Antibody Fv variants against a Bacillaceae DUF1878 family protein

The target, a DUF1878 family protein from Bacillaceae: MEAIHKRLDKIEFHMRLLAKMKEEGEYPFYRMVIEQGLTEEELIEVYKLCAEVNKKMHEQVEEGLLSRSSLLTHFVGMLNIKLDPLSTIRAIQAQEKLYQELMETLLKVSPYR

The starting Fv (numbered sequentially along each chain, with H: for heavy, L: for light and no prefix for target residues): VH: QVQLQESGPGLVKPSETLSLTCTVSGFSVSKYLLHWVRQAPGKGLEWLGVIIFNFATIYNTPFTSRLTISVDTSKNQFSLKLSSVTAADTAVYYCARQFLDTLDHWGQGTLVTVSS VL: EIVLTQSPDFQSVTPKEKVTITCRASQSVGSLLHWYQQKPDQSPKLLIKHASTLHSGIPSRFSGSGSGTDFTLTINSLEAEDAATYYCQQSNNVPYTFGQGTKLEIK

Backbone model:
Amino acid sequence: MEAIHKRLDKIEFHMRLLAKMKEEGEYPFYRMVIEQGLTEEELIEVYKLCAEVNKKMHEQVEEGLLSRSSLLTHFVGMLNIKLDPLSTIRAIQAQEKLYQELMETLLKVSPYR
Amino acid sequence: QVQLQESGPGLVKPSETLSLTCTVSGFSVSKYLLHWVRQAPGKGLEWLGVIIFNFATIYNTPFTSRLTISVDTSKNQFSLKLSSVTAADTAVYYCARQFLDTLDHWGQGTLVTVSS
Amino acid sequence: EIVLTQSPDFQSVTPKEKVTITCRASQSVGSLLHWYQQKPDQSPKLLIKHASTLHSGIPSRFSGSGSGTDFTLTINSLEAEDAATYYCQQSNNVPYTFGQGTKLEIK
Repeated sequence: MEAIHKRLDKIEFHMRLLAKMKEEGEYPFYRMVIEQGLTEEELIEVYKLCAEVNKKMHEQVEEGLLSRSSLLTHFVGMLNIKLDPLSTIRAIQAQEKLYQELMETLLKVSPYR
Repeated sequence: QVQLQESGPGLVKPSETLSLTCTVSGFSVSKYLLHWVRQAPGKGLEWLGVIIFNFATIYNTPFTSRLTISVDTSKNQFSLKLSSVTAADTAVYYCARQFLDTLDHWGQGTLVTVSS
Repeated sequence: EIVLTQSPDFQSVTPKEKVTITCRASQSVGSLLHWYQQKPDQSPKLLIKHASTLHSGIPSRFSGSGSGTDFTLTINSLEAEDAATYYCQQSNNVPYTFGQGTKLEIK
């Protein structure tokens, strides 16, 4: 019977091999999830946040009242503290087609205007 | 323990620049949204702006041309500069941290009086 | 800009009574409406977050309700220490805005 710590060591090693087998940049958001140690529940909450802010964006567009700054402050203000906002927005944009438009909209908020 | 503390001159002459620093402990200025809010004597709370480290700074519309918010990560501080002040800028100035969309920790506030 | 209108502006209340303060938003803020308490010469203190969630360390006599445009802060069985000014605040839109405040005094 294999001891629990040996099974965990094997699982961690297999996870490192799987991460190496992926092309760099193919799953940049999942890479962040792994590197920052997010739990499954934490990942689910990030996607819930994406869905909430995406719905808000579409409602704003339908009303002709788009506010990119309001969307950005909502997303960053609710984002899991383990995740860097700018890096996360870029990673989700690259990985998740469903949220590409949202992430593009958030990135348009410029610190130089 | 999370703490914020405002510091700066309590008296500023009209047309000059109001400059305040918020010194932070118990968290990193690079990891949270950081706000300035003010309160004129006997009046309500007025939001001035927010800084998102390495991403954006967003100002309330009347202040866009006069207000600068910046971060110094080496000192774990963030600051406010408000140019061309008038008596209307006399207020208690608060720095605050945002967590989960709320301003969960505030500094004690510092009164700035604009007087000739 | 979203305008938050509180009612009443001022209320004098007998201890142990129930107090209700309302906040109306000029457009929907969903549940992104928060309540703060400010005592004289002090900074604001977070009471209620996201319309109805009690902040850590806040007594259970405080509660919040509402969504969209109409929100209520309730103090069940008022205590003397609850004499303060109460503000609602929305985070749905930039700029963040506060209600004008409700000053609560003890009779």

All structures and mutation effects here come from computational prediction, not measurement.

1. The first trial is H:Leu33Asp + H:Phe55Trp + L:Tyr96Arg. H:Leu33 in CDR-H1 rests on Val76 and Gly77, H:Phe55 in CDR-H2 covers Leu72, Pro85, Leu86 and Ile89, and L:Tyr96 in CDR-L3 grazes Thr73. In silico, the combination should lower affinity sharply, so the start is kept. No reliable bound arrangement emerges. Burying a carboxylate against Val76 could be costly, but the three effects cannot be separated.

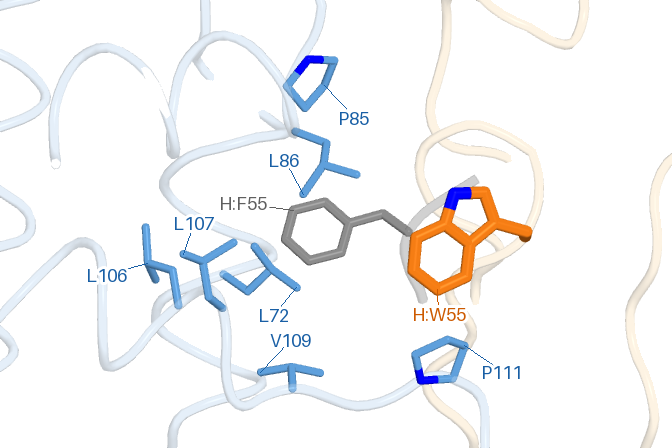
H:Phe55Trp laid onto the earlier design's pose, with the old side chain gray, the new one orange and target residues, including Leu72, Pro85 and Leu86, blue. These views use one predicted model apiece and draw its polar contacts as dashes; the text follows the consensus of the predictions, so the two can differ.

2. H:Phe55Tyr + H:Leu100Met changes the same ring and a CDR-H3 residue that shares a backbone hydrogen bond with Gly77. The predicted verdict is roughly neutral for binding, and the start stays. The tyrosine keeps Leu72, Leu86 and Ile89, loses Pro85 and hydrogen-bonds to the Leu106 backbone. The methionine trades the Gly77 bond for contact with Met78. Gains and losses may simply cancel.

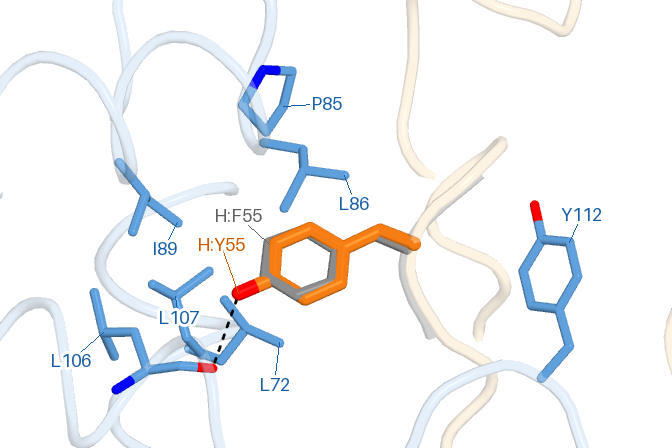
H:Phe55Tyr among target residues including Leu72, Pro85, Leu86, Ile89 and Leu106.

3. H:Ile52Leu alters a CDR-H2 side chain lying against Leu72 and Val76. It is predicted to give a far poorer binder than the start and is not kept. The complex cannot be placed with confidence. Since the two residues are isomers, the position of the branch probably matters in this version of the loop.

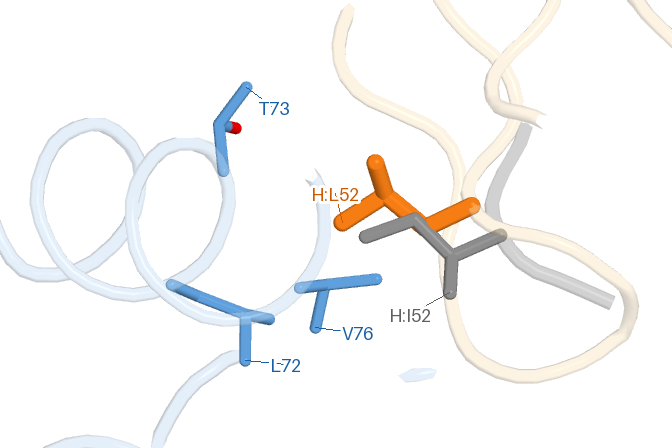
H:Ile52Leu beside the target's Leu72, Thr73 and Val76.

4. H:Leu33Phe puts an aromatic ring where leucine meets Val76 and Gly77. This variant is expected to bind much less avidly than the start and is set aside. There is no dependable pose to inspect. Glycine lets a partner come close to a helix, and a rigid ring may be too bulky for that close approach.

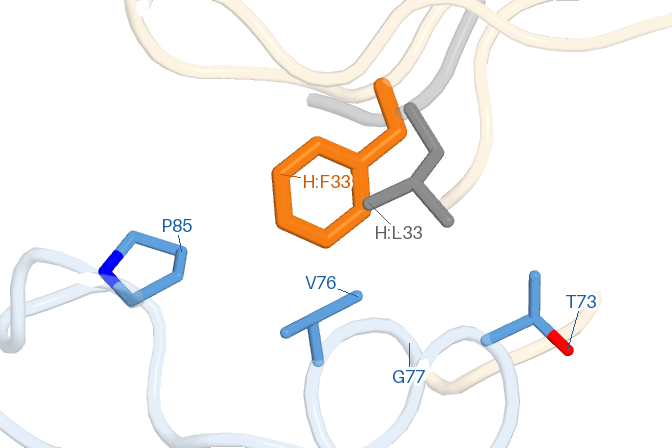
H:Leu33Phe with the target's Thr73, Val76, Gly77 and Pro85.

5. H:Lys31Met + H:Asp101His + L:Val94Leu spans three loops. H:Lys31 in CDR-H1 brushes Ile81, and H:Asp101 in CDR-H3 lies against Met78. L:Val94 in CDR-L3 sits among Ser69, Ser70 and Thr73, its backbone hydrogen-bonded to Ser70. Predicted binding drops steeply, and the start remains the best design so far. With no trustworthy model of the complex, contacts cannot tell us which mutation is responsible.

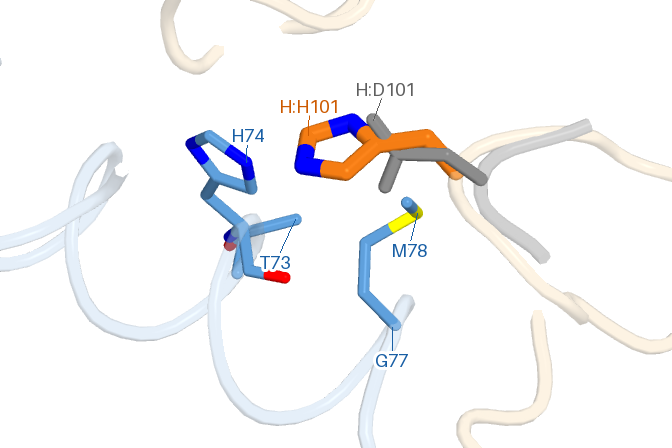
H:Asp101His near the target's Thr73, His74, Gly77 and Met78.

6. H:Phe53Arg replaces a CDR-H2 ring that has no consistent contact with the target. It makes for a better predicted binder and is carried forward. The arginine lies along Val76 and Pro85 and hydrogen-bonds to the Leu83 backbone. Elsewhere, H:Ile51 reaches Tyr112, H:Ile52 reaches Thr73, and H:Leu100 gives up its Gly77 bond for Met78, which L:His50 leaves. Arginine probably suits the site because its aliphatic stem covers nonpolar surface while its tip donates to a loop carbonyl.

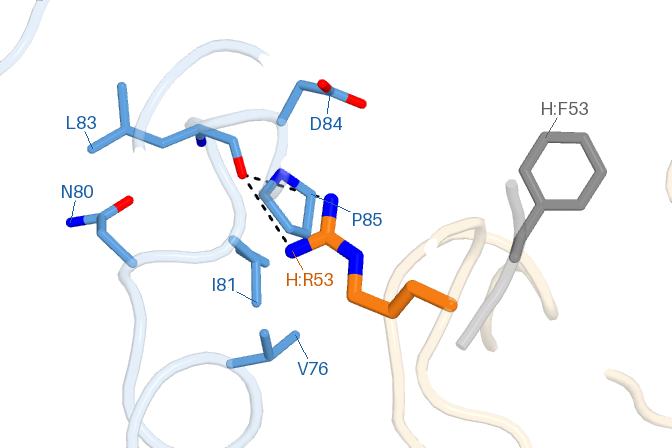
H:Phe53Arg with target residues including Val76, Ile81, Leu83 and Pro85.

7. Next is H:Ile52Leu + H:Leu100Lys + H:Asp101Val. H:Ile52 now touches Leu72, Thr73 and Val76, while H:Leu100 rests on Met78 and H:Asp101 only skims it. In silico, the set should raise affinity, and all three mutations are kept. H:Leu52 holds Leu72 and Thr73, H:Lys100 keeps Met78 and restores the backbone bond to Gry77's position on the helix, and H:Val101 settles against Met78. Replacing a carboxylate with a nonpolar group beside methionine is a plausible benefit, though it is not isolated. H:Ile52Leu was very unfavorable in trial 3, so its effect seems to depend on the surrounding sequence.

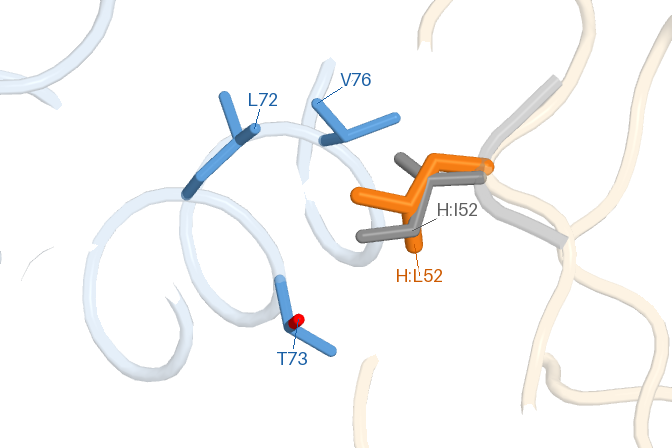
H:Ile52Leu facing the target's Leu72, Thr73 and Val76.

8. H:Leu33Ile moves the branch point of the side chain over Val76 and Gly77. The computed verdict is destabilizing for binding, so leucine stays. Isoleucine reaches only Val76, H:Phe55 loses Pro85, and L:Asn92 loses a hydrogen bond to Lys56. Together with trial 4, this suggests that position 33 needs leucine's shape as well as its hydrophobicity.

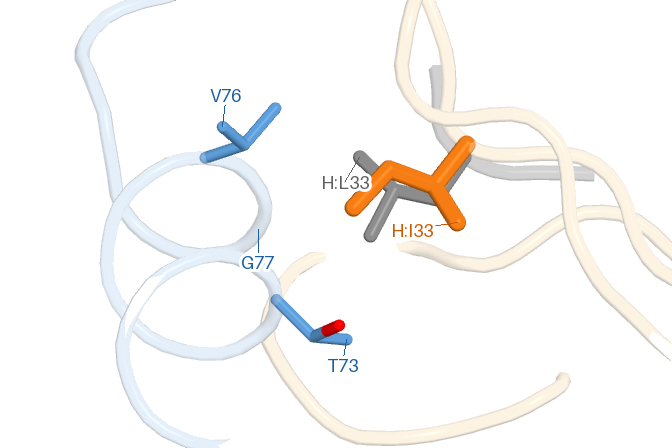
H:Leu33Ile against the target's Thr73, Val76 and Gly77.

9. L:Val94His replaces a valine that touches Ser70 and Thr73 and bonds to Ser70 through its backbone. The prediction is a poorer binder than the best design so far, and valine is retained. Histidine hydrogen-bonds to Ser69, Thr73 and the Ser70 backbone. Some packing is gained elsewhere, but H:Phe55 leaves Ile89, L:Tyr96 leaves Thr73, and L:Asn92 loses a bond to Lys56. The new bonds may not repay the cost of shedding water and shifting the neighbors.

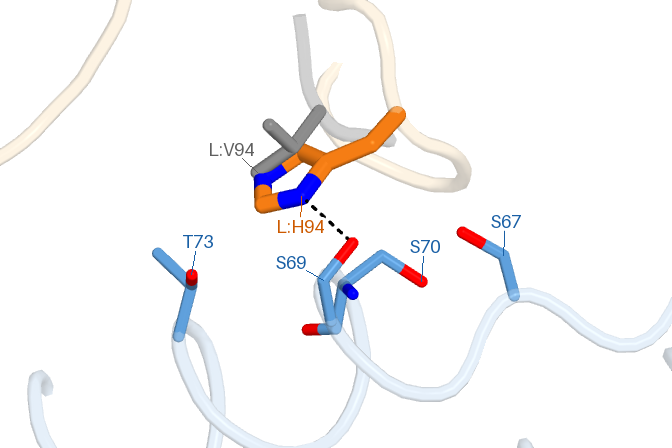
L:Val94His with the target's Ser67, Ser69, Ser70 and Thr73.

10. H:Tyr32His + L:Val94Glu changes a CDR-H1 tyrosine that grazes Ile81, along with the same valine on Ser70 and Thr73. The variant is expected to bind far less avidly and is dropped. H:His32 finds no lasting contact. The glutamate bonds to Ser69, Thr73 and the Ser70 backbone, while L:Asn92 again loses a Lys56 bond and L:Tyr96 loses Thr73. Partly burying a charge among neutral hydroxyls may contribute, although either mutation could be at fault.

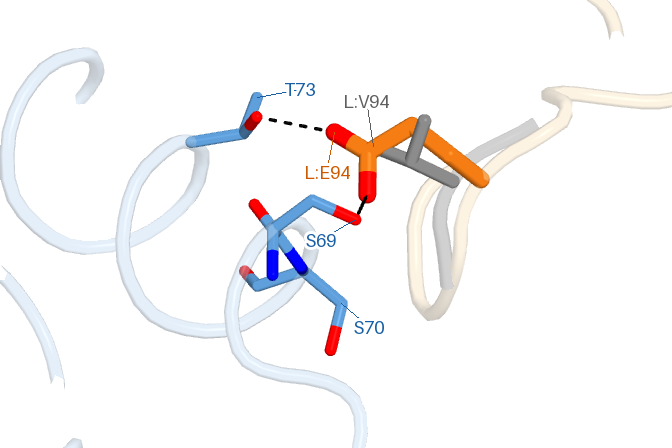
L:Val94Glu beside the target's Ser69, Ser70 and Thr73.

11. H:Ile51Leu + H:Arg53Trp falls within CDR-H2. H:Ile51 has no stable target contact at this stage, whereas H:Arg53 lies on Val76 and Pro85 and bonds to the backbones of Ile81 and Leu83. Modelled binding falls sharply, and neither mutation is kept. Neither new residue engages the target steadily, and H:Phe55 loses Pro85, though H:Lys31 and H:Tyr32 move onto Ile81. Tryptophan probably cannot match arginine's flexible reach and multiple donors.

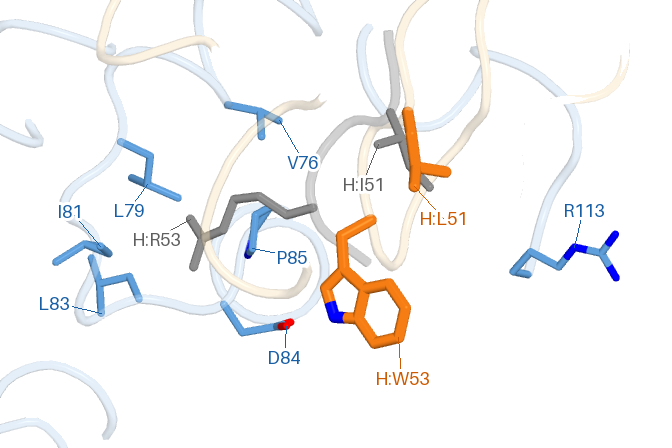
H:Ile51Leu + H:Arg53Trp with target residues including Val76, Ile81, Leu83 and Pro85.

12. H:Lys31Phe + H:Arg53Ile + L:Gln27Phe replaces the lysine skimming Ile81, the arginine bonded to Ile81 and Leu83, and a CDR-L1 glutamine with no regular target partner. This makes for a much worse predicted binder and is discarded. H:Phe31 rests on Ile81, L:Phe27 stays unengaged, and H:Ile53 makes only a bond from its backbone to Tyr112. Contacts at H:Leu33 and H:Leu52 shift too, suggesting that the heavy chain sits differently without the arginine.

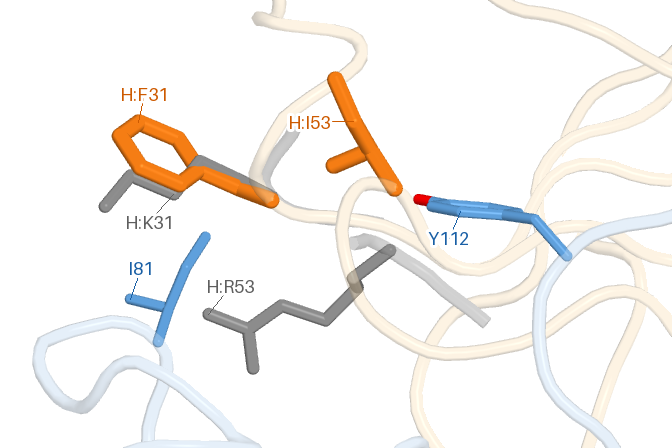
H:Lys31Phe + H:Arg53Ile near the target's Ile81 and Tyr112, with the old binder laid onto the new pose.

13. H:Phe55Leu + H:Val101Ala + L:Val94Thr changes the ring on Leu72, Pro85, Leu86 and Ile89, the valine on Met78, and the valine on Ser70 and Thr73. In silico, affinity should hardly change, and the best design so far stands. H:Leu55 retains only Leu72 and Leu86, and H:Ala101 scarcely reaches Met78. L:Thr94 preserves valine's contacts and adds hydrogen bonds to Ser69 and Ser70. These may offset the lost packing, or each change may be mild.

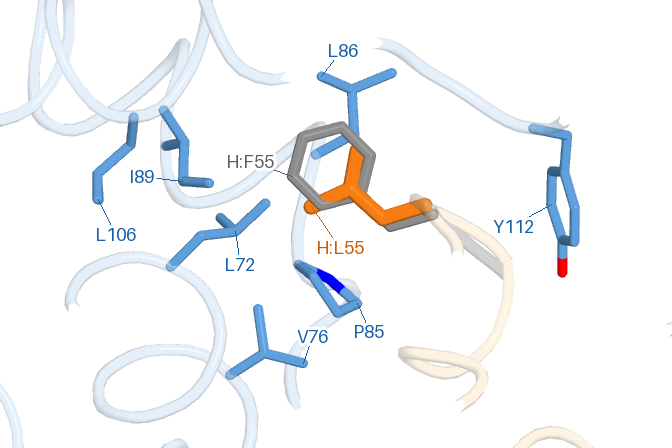
H:Phe55Leu over target residues including Leu72, Pro85, Leu86 and Ile89.

14. H:Leu52Phe + L:Leu32His alters the leucine on Leu72 and Thr73 and a CDR-L1 leucine in glancing contact with Lys56 and His74. The predicted verdict is strongly destabilizing for binding, so both leucines stay. H:Phe52 meets Val76 and Pro85 instead, and L:His32 just brushes His74. H:Arg53 loses Val76, H:Leu33 loses Gly77, and L:Asn92 loses a Lys56 bond. The larger ring may be crowding the arginine's site.

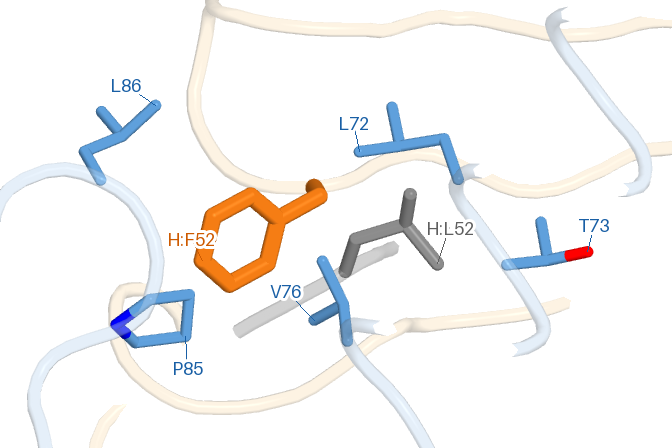
H:Leu52Phe with target residues including Leu72, Thr73, Val76 and Pro85.

15. H:Leu52Ile + H:Leu103Phe + L:Val94Thr involves the leucine on Leu72 and Thr73, a CDR-H3 residue without a steady target partner, and the valine on Ser70 and Thr73. It is modelled as a poorer binder than the best design so far and is not adopted. H:Ile52 exchanges Thr73 for Val76, L:Thr94 bonds to Ser69 and Ser70 but leaves Thr73, and CDR-H1 gains packing on Ile81 and Thr73. These contacts do not clearly explain the decline.

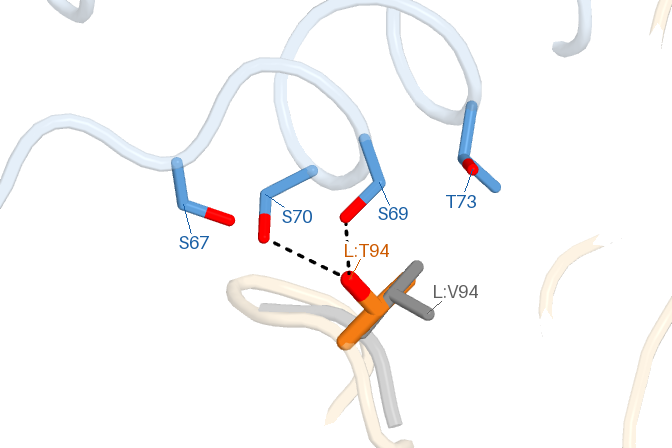
L:Val94Thr among the target's Ser67, Ser69, Ser70 and Thr73.

16. H:Arg53Phe + L:Val94Gln restores the starting ring where arginine contacts Val76, Pro85, Ile81 and Leu83, and replaces the valine on Ser70 and Thr73. The pair is expected to bind far less avidly and is rejected. No convincing bound pose is found. Trial 6 suggests that removing the arginine accounts for part of the loss, while glutamine's share is unknown.

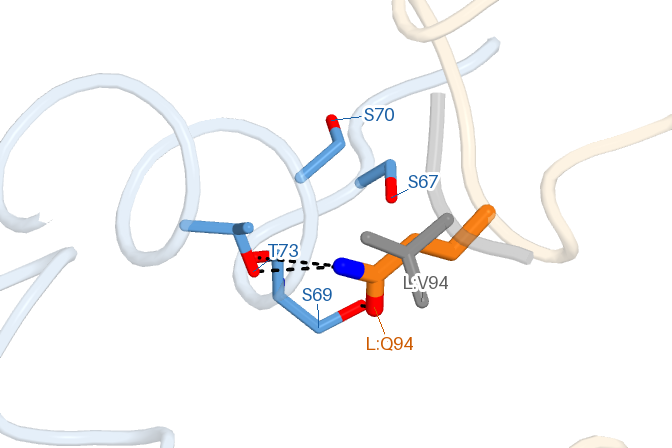
L:Val94Gln with the target's Ser67, Ser69, Ser70 and Thr73.

17. H:Phe55Ile + L:Asn92Glu changes the ring on Leu72, Pro85, Leu86 and Ile89 and the CDR-L3 asparagine hydrogen-bonded to Lys56. Predicted binding rises, and both mutations are carried forward. H:Ile55 keeps all of that patch except Ile89, and L:Glu92 forms a salt bridge with Lys56. Charge pairing is an appealing explanation, with isoleucine supplying enough nonpolar cover, but neither mutation is tested alone.

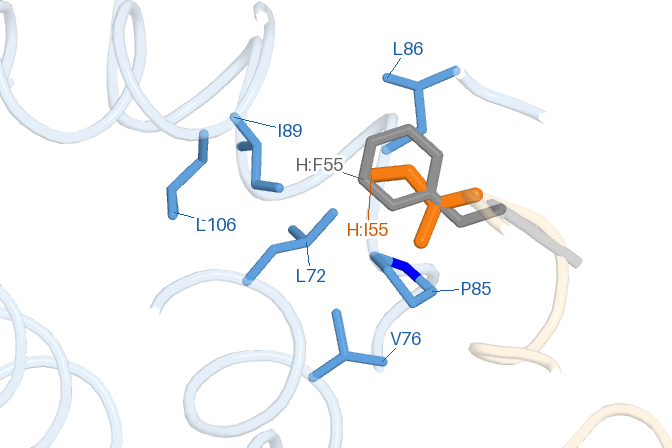
H:Phe55Ile against target residues including Leu72, Pro85, Leu86 and Ile89.

18. H:Lys100Thr shortens a side chain resting on Met78 and removes its charge. In the prediction it makes for an essentially unchanged binder, so lysine stays. Threonine also touches Met78, which suggests that neither length nor positive charge is essential here.

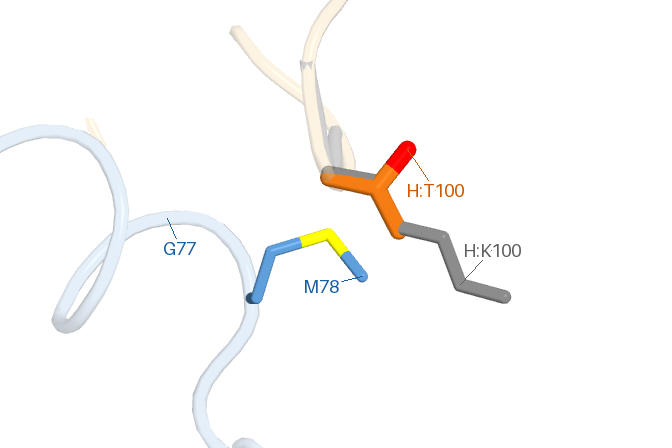
H:Lys100Thr beside the target's Gly77 and Met78.

The best design overall comes from trial 17 and carries H:Ile52Leu + H:Phe53Arg + H:Phe55Ile + H:Leu100Lys + H:Asp101Val + L:Asn92Glu. It is predicted to bind far better than the start, with a confidently modelled interface.

Its sequence: VH: QVQLQESGPGLVKPSETLSLTCTVSGFSVSKYLLHWVRQAPGKGLEWLGVILRNIATIYNTPFTSRLTISVDTSKNQFSLKLSSVTAADTAVYYCARQFKVTLDHWGQGTLVTVSS VL: EIVLTQSPDFQSVTPKEKVTITCRASQSVGSLLHWYQQKPDQSPKLLIKHASTLHSGIPSRFSGSGSGTDFTLTINSLEAEDAATYYCQQSENVPYTFGQGTKLEIK

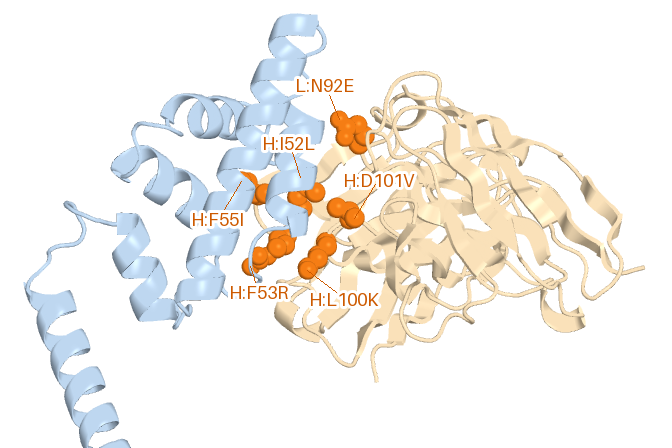
The whole final complex, with the target pale blue, the binder pale orange and side chains that differ from the start as orange spheres.

The predictions favor an interface built around CDR-H2. Arginine at H:53 has the clearest support, covering Val76 and Pro85 while bonding to the Leu83 backbone. H:55 suits a hydrophobic side chain on Leu72, Pro85 and Leu86, and it need not be aromatic. H:52 suits an aliphatic residue on Leu72, with the choice of leucine or isoleucine apparently depending on context. In the final model, H:Asn54 also bonds to Asp84, H:Ala56 and H:Thr57 engage Pro111, and H:Ile58 touches Ser69, though no trial varies them.

Around that loop, the predictions favor leucine at H:33 over Val76 and Gly77, a small nonpolar residue at H:101 near Met78, and glutamate at L:92 opposite Lys56. L:94 suits a compact valine, or possibly threonine, against Ser69, Ser70 and Thr73, while H:100 is comparatively tolerant. They argue against replacing H:Arg53, reshaping H:Leu33 or enlarging L:94, even when that adds hydrogen bonds. A charge at H:33 and an aromatic ring at H:52 also look unfavorable, though each appears only alongside other mutations.